Client: How does a nanobody grip a site where exposed strand backbone, charged side chains and greasy patches lie side by side?

Consultant: It has to cover the greasy parts while finding partners for the polar groups it takes out of water. Binding effects here are estimated from modeled structures, and none has been tested experimentally.

Client: The target is a carboxypeptidase regulatory-like domain-containing protein from an Actinomycetes bacterium: MTKLVGRVTVHGGEKVAETAVVELHNSVGDVVDQVQVDADGRYTYHLAPGSWSLNIWDAHGHRGKAEVELAEGDEKSCDIDLKEPEGGH

The starting nanobody, numbered sequentially rather than by an antibody scheme, is: QVQLVESGGGLVQAGGSLRLSCAASGRTSSISIMGWFRQAPGKEREFVAAIRWRIDITYYADSVKGRFTISRDNAKNTVYLQMNSLKPEDTAVYYCAADTSAGYYGNPDEYDYWGQGTQVTVSS

Predicted starting complex, target first:
Amino acid sequence: MTKLVGRVTVHGGEKVAETAVVELHNSVGDVVDQVQVDADGRYTYHLAPGSWSLNIWDAHGHRGKAEVELAEGDEKSCDIDLKEPEGGH
Amino acid sequence: QVQLVESGGGLVQAGGSLRLSCAASGRTSSISIMGWFRQAPGKEREFVAAIRWRIDITYYADSVKGRFTISRDNAKNTVYLQMNSLKPEDTAVYYCAADTSAGYYGNPDEYDYWGQGTQVTVSS
């Protein structure tokens, strides 16, 4: 079993992304889970070893992505700063 | 690929209620969020409500807050829109939409899959 933690921010890390939802995808693209960050912008997942993807967006249209590889017994930190979508609408 | 089928539209008196359903089929494991949009004649398609598929987080257009409630039943791969206190300005074709690419909930261009629409007509 592994542990993945992190903090979600906006504006280059200057503000917590209080409304962000961290969406967990498995290696075949299924949406496995969604979790809202806490008041400090933090999230936690307890995962099986393997390849995982995170998609994150907040209520204001900021978004981010991350990919992580977790080995048995790993505890990793993945902090994500959300950006405006390309094309700006 | 995901297919969406709306039902529950119809004619209703002002002040009345109606419940829309949208059944999803196909590769539903990839759904991130589902939503409802509406389009009145001569107007652009506008956001109504959305619900995240794995967490109970909902979003509403200001024009429907307090009157409409979105909900889901994951076992049936179905999303619902309960519409109360209906007004003539709610008259529109209502579309169900699903997004699998984690886009913004309020922008119809971010949704990958759409139903064919169901007509809701609110008479005075």

What does R52V/W53R/R54L/Y104K do in the first trial?

Consultant: Predicted affinity increases greatly, making this the incumbent, the design that the next replacements build on. Residues are the binder's unless I assign them to the target. In CDR2, Val52 gives up arginine's hydrogen bond to target Trp57 but still packs against it, and Tyr59 gains such a bond. Arg53 takes over from Arg54 in bonding to the backbone of target Val31, while Leu54 covers target Asp33 and Gln34. In CDR3, position 104 shifts from target His60 and Gly61 to Pro85 and the like-charged Arg63. No single replacement can be credited.

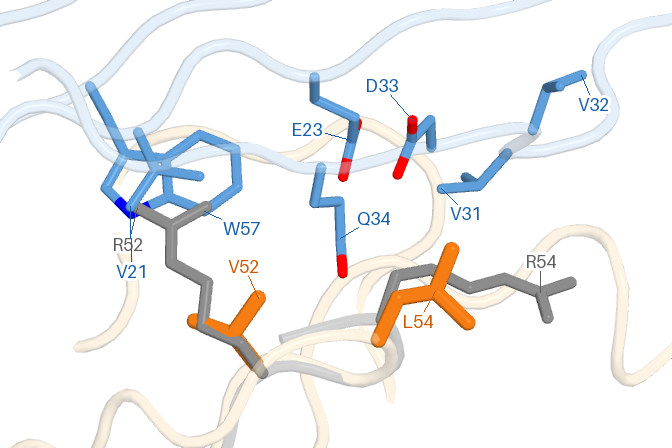
R54L and R52V near target Asp33, Gln34 and Trp57, with old side chains gray, new ones orange and target residues blue. Dashes in these pictures mark polar contacts in a single prediction; some don't hold up in repeat predictions, and the text doesn't count them.

Client: And S29T/S32T/I55V/G103D?

Consultant: It scores far below the incumbent. Both CDR1 threonines keep the serines' hydrogen bonds, and Asp103 gains a salt bridge to target Arg63, while Val55 loses packing on target Val21 and Val35. These contacts hardly explain so large a drop.

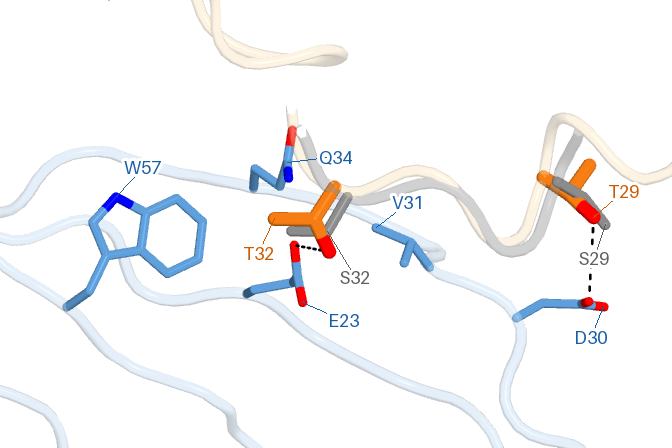
S32T and S29T near target Glu23, Asp30 and Gln34.

Client: What about S32A/I57K/A102F?

Consultant: Predicted affinity decreases sharply. Ala32 lacks the hydroxyl that bonds to target Glu23, which may outweigh Phe102's wider packing over target Glu23, Asn55 and Trp57. Lys57 rests on target Gln36 as isoleucine does.

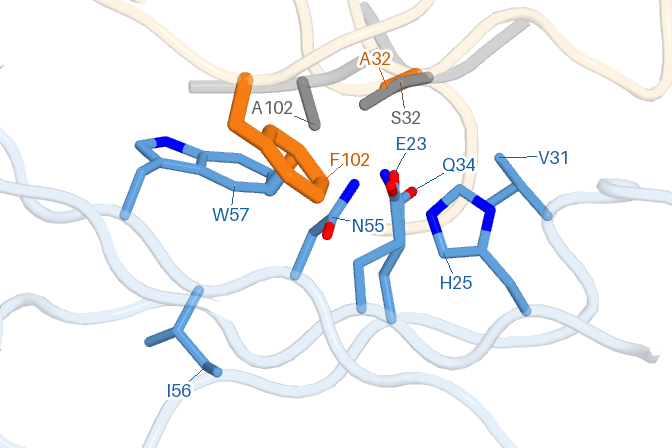
A102F and S32A near target Glu23, Asn55 and Trp57.

Client: E110N alone?

Consultant: Predicted affinity is essentially unchanged, so Glu110 stays. Asparagine gives up the salt bridge from CDR3 to target Arg63, which suggests that this pair adds little beyond what water offers both charges.

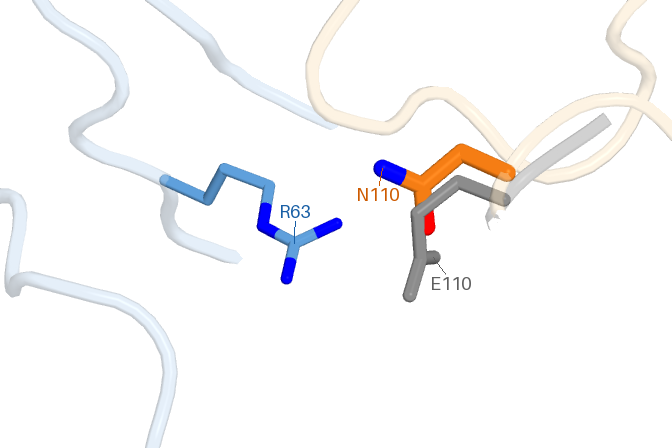
E110N beside target Arg63.

Client: How does S32A/V52P/R53W fare?

Consultant: It is less likely to bind, by the model. The hydroxyl bond to target Glu23 goes again, Pro52 loses packing on target Gln34, and Trp53 trades arginine's bond to target Val31 for a backbone bond to Gln34. Any of these could contribute.

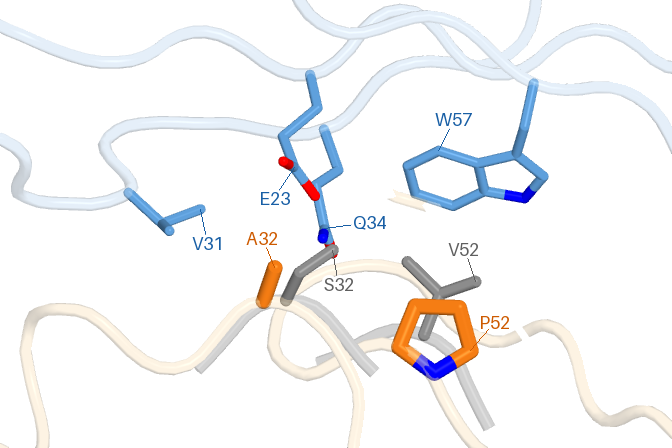
S32A and V52P near target Glu23, Gln34 and Trp57.

Client: Next is I55V/S101A/A102G.

Consultant: This is predicted to improve binding and becomes the incumbent. Val55 narrows its packing to target Gln34, and Ala101 keeps the backbone bond to target Asn55. Gly102 exchanges packing on target Trp57 for a backbone bond to target Arg63, and Ser32 adds a bond to target Gln34. Smaller residues may let the loops settle closer. I55V also appears in an earlier losing set, so its own effect is unclear.

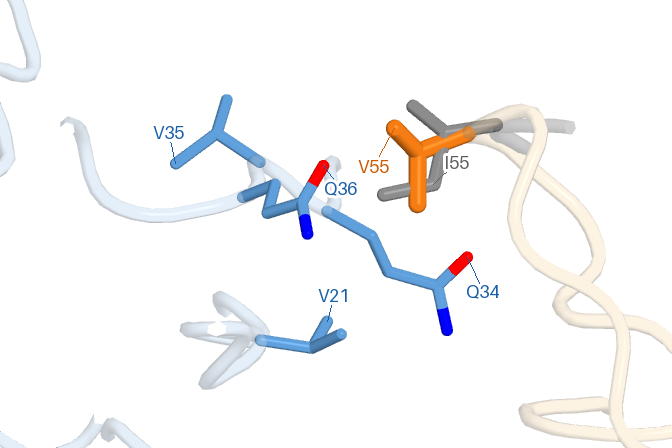
I55V near target Val21, Gln34 and Val35.

Client: Does I33L matter?

Consultant: It scores level with the incumbent, and Ile33 stays. Leucine in this CDR1 position only grazes target Trp57, so isoleucine's closer packing seems dispensable.

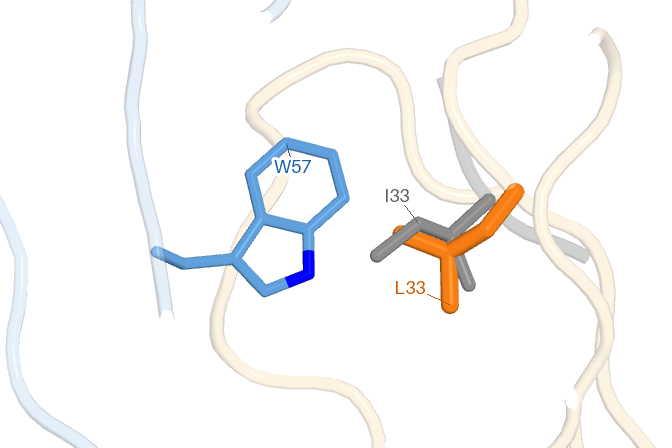
I33L beside target Trp57.

Client: What follows from R53V/I57Y/K104W?

Consultant: A steep decrease in predicted affinity. Val53 loses arginine's bonds to target Val31 and Gln34, and Ser32 loses its side-chain bonds, suggesting that the polar network loosens. Tyr57 still meets target Gln36, while Trp104 leaves target Arg63 and Pro85 for Gly61.

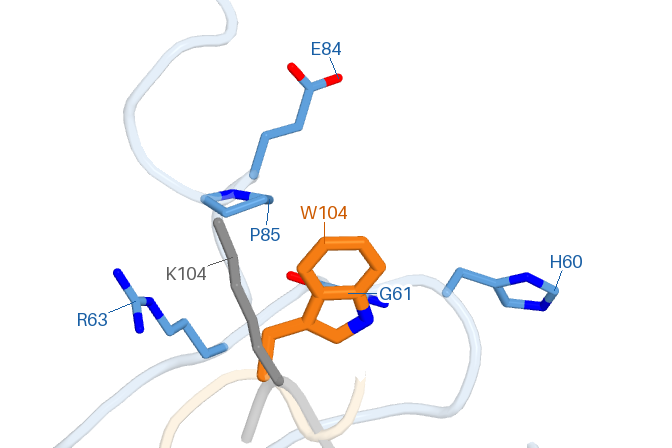
K104W near target Gly61, Arg63 and Pro85.

Client: And P108S?

Consultant: Predicted binding holds steady, and Pro108 remains. Neither residue makes lasting contact with the target, and CDR3 apparently manages without proline's rigidity here.

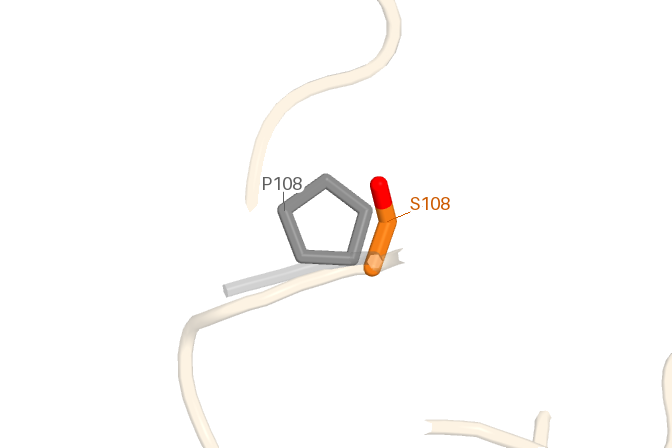
P108S, with no target residue close enough to draw.

Client: What does L54S do?

Consultant: It is predicted to impair binding severely. Serine keeps the backbone bond to target Gln34 and adds another hydrogen bond there, but abandons leucine's packing on target Val31 and Asp33. Ser32 also loses its side-chain bond to that glutamine. A hydroxyl seems a poor exchange for nonpolar cover over this strand.

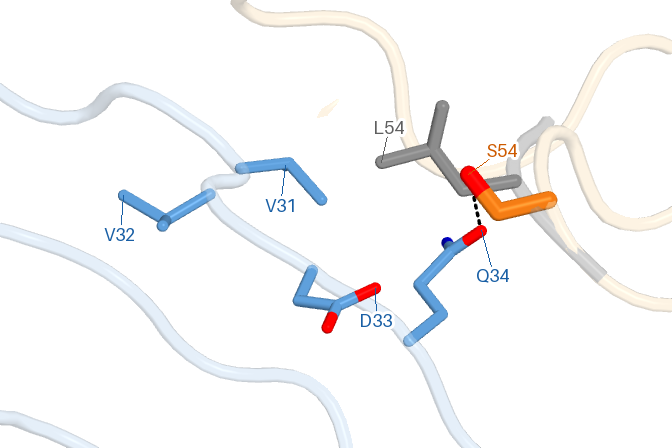
L54S near target Val31, Asp33 and Gln34.

Client: How about I33S/T100I/G102L/G103T?

Consultant: That is much less likely to bind, by the model. Ser33 loses target Trp57, while positions 100 and 103 stay at the margins. Leu102 packs on target Asn55, but the backbone bonds from 101 and 102 disappear. Added bulk may push CDR3 out of position, though this trial cannot single that out.

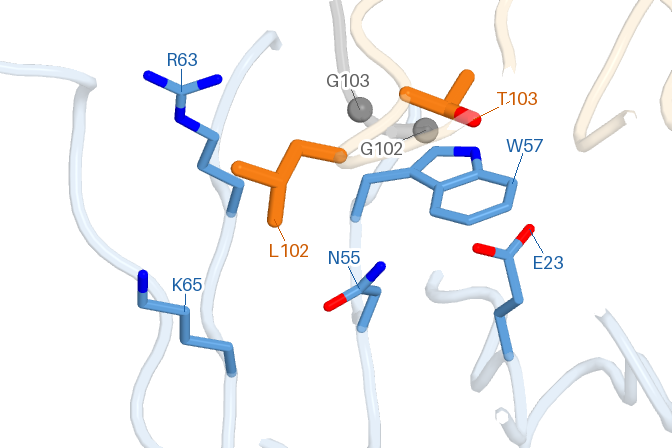
G102L and G103T near target Asn55, Trp57 and Arg63.

Client: Then V52Y?

Consultant: Predicted affinity decreases. Tyrosine adds packing on target Val21 and a hydrogen bond to target Trp57, but Ile33 and Tyr59 lose their contacts with that tryptophan, and Lys104 leaves target Pro85. The larger ring probably gains its contacts at other residues' expense.

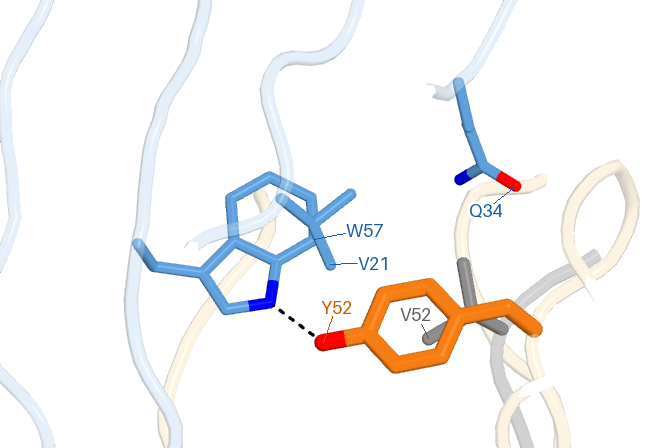
V52Y near target Val21, Gln34 and Trp57.

Client: And V52P/R53W/L54R, which restores the starting residues at 53 and 54?

Consultant: It scores far below the incumbent. Pro52 loses packing on target Gln34, and Trp53 lacks the bond to target Val31. Arg54 bonds to the backbone of target Val32 but gives up leucine's packing on target Val31. Ser32, Ala101 and Lys104 also shed contacts, so the disturbance seems to spread beyond CDR2.

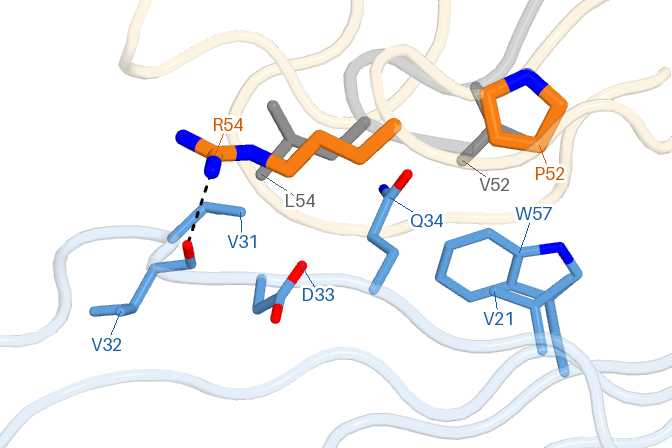
L54R and V52P near target Val32, Gln34 and Trp57.

Client: What about R53L by itself?

Consultant: Predicted affinity decreases greatly. Leucine scarcely reaches the target, the bonds to target Val31 and Gln34 vanish, and Ser32 loses its side-chain bond to that glutamine. This isolates position 53, where arginine's long hydrogen-bond donor probably suits the exposed backbone.

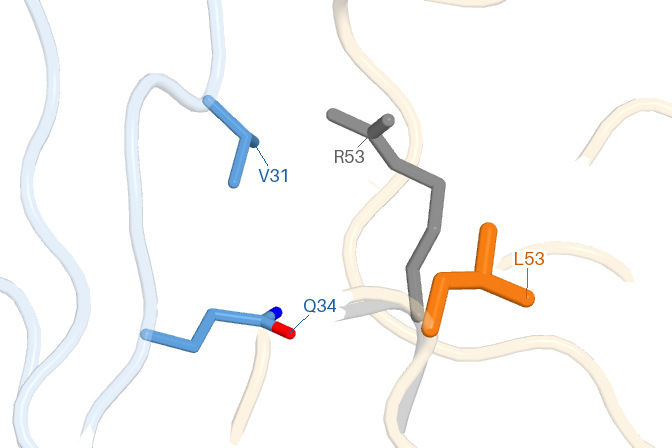
R53L near target Val31 and Gln34.

Client: What happens with D99M?

Consultant: It scores above the incumbent and takes its place. Neither residue holds a contact with the target, so the effect is presumably indirect, perhaps through the shape of CDR3. Gly102 gains a backbone bond to target Glu23, while Ala101 loses its bond to target Asn55.

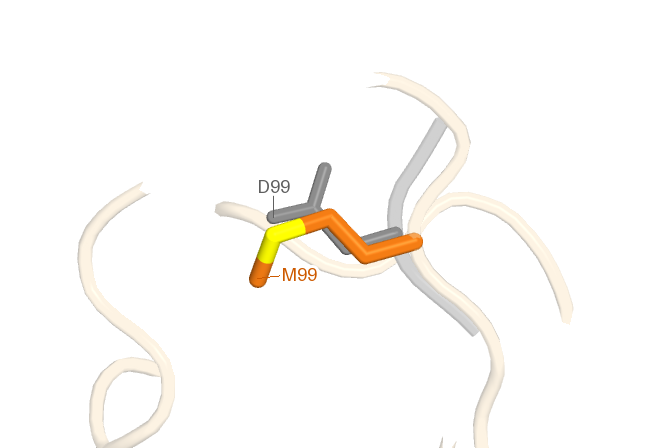
D99M, with no target residue close enough to draw.

Client: And I57T?

Consultant: It is about as likely to bind, by the model, so Ile57 stays. Threonine swaps packing on target Gln36 for a hydrogen bond and touches target Val21, while Leu54 slips off target Val31. The trade appears even.

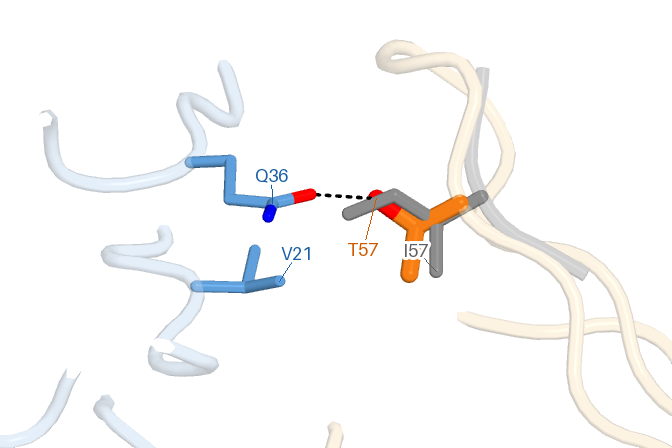
I57T near target Val21 and Gln36.

Client: What if A101S brings the serine back?

Consultant: Predicted affinity barely moves, and Ala101 is kept. The hydroxyl bonds to target Asn55, which alanine only brushes, but that may merely repay the cost of leaving water.

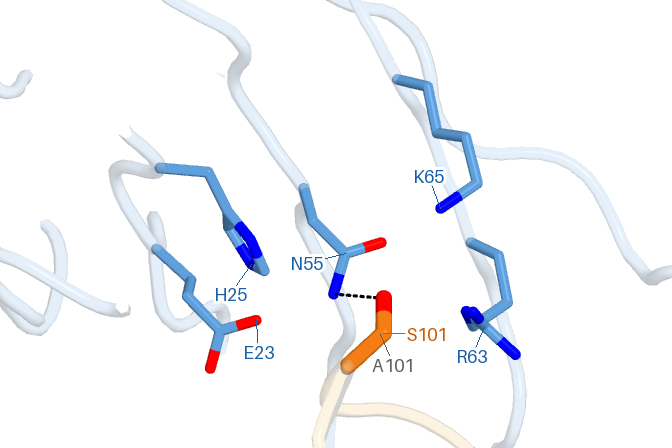
A101S near target Glu23, His25 and Asn55.

Client: How does L54I/G102D/Y105M compare?

Consultant: It is predicted to impair binding greatly. Ile54 loses packing on target Val31. Asp102 gains a salt bridge to target Lys65 and a backbone bond to target Arg63, but forfeits glycine's backbone bonds to target Glu23 and Asn55. Met105 newly packs on target Trp57. The gains apparently cannot offset the altered fit.

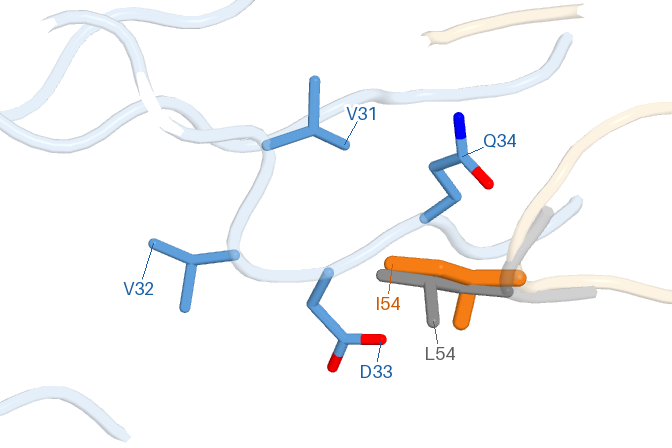
L54I near target Val31, Asp33 and Gln34.

Client: And S32L/G103L/E110L?

Consultant: It scores far below the incumbent and has no reliable modeled pose, so its contacts cannot be read. Leucine can reproduce neither Ser32's hydroxyl bonds to target Glu23 and Gln34 nor Glu110's salt bridge. Since E110N changes little, I suspect position 32 or crowding at 103.

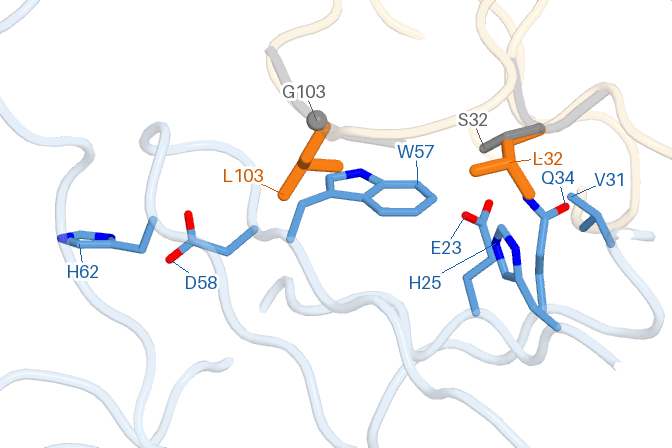
S32L and G103L laid onto the incumbent's pose, near target Glu23, Gln34 and Trp57.

Client: Which design is best overall?

Consultant: The incumbent, carrying R52V/W53R/R54L/I55V/D99M/S101A/A102G/Y104K. It has a confidently modeled interface and far higher predicted affinity than the start: QVQLVESGGGLVQAGGSLRLSCAASGRTSSISIMGWFRQAPGKEREFVAAIVRLVDITYYADSVKGRFTISRDNAKNTVYLQMNSLKPEDTAVYYCAAMTAGGKYGNPDEYDYWGQGTQVTVSS

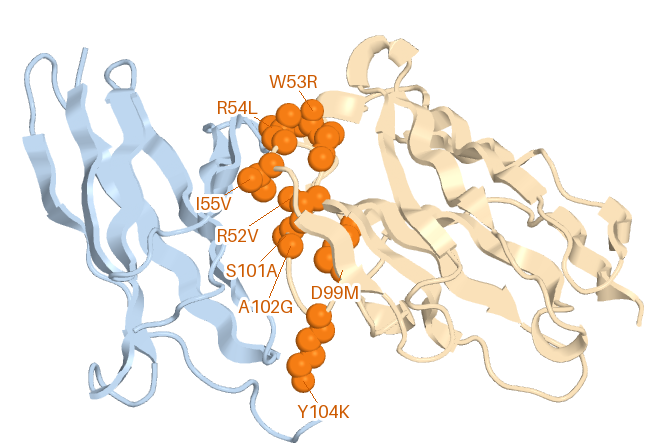
The final complex, target pale blue and binder pale orange, with side chains that differ from the start as orange spheres.

Client: So what does this target want from a binder?

Consultant: The predictions favor a close fit along the target's Val31 to Gln34 stretch, with Arg53 donating to its backbone and Leu54 covering it. Replacing either alone is costly. They also favor compact valine at 52 against target Trp57 and, less directly, serine at 32 facing target Glu23. Arg27 and Ser29 pair with target Asp30, though their value is never isolated.

In CDR3, methionine is favored over aspartate at 99. Glycines at 102 and 103 and lysine at 104 belong to the best design, but their evidence comes from combined replacements. Positions 33, 57, 101, 108 and 110 tolerate the single replacements tried. Avoid a nonpolar residue at 53, a small polar one at 54 and a large ring at 52, and be wary of bulk at 102 and 103. An extra hydrogen bond or salt bridge is no assurance of better predicted binding when it displaces contacts already in place.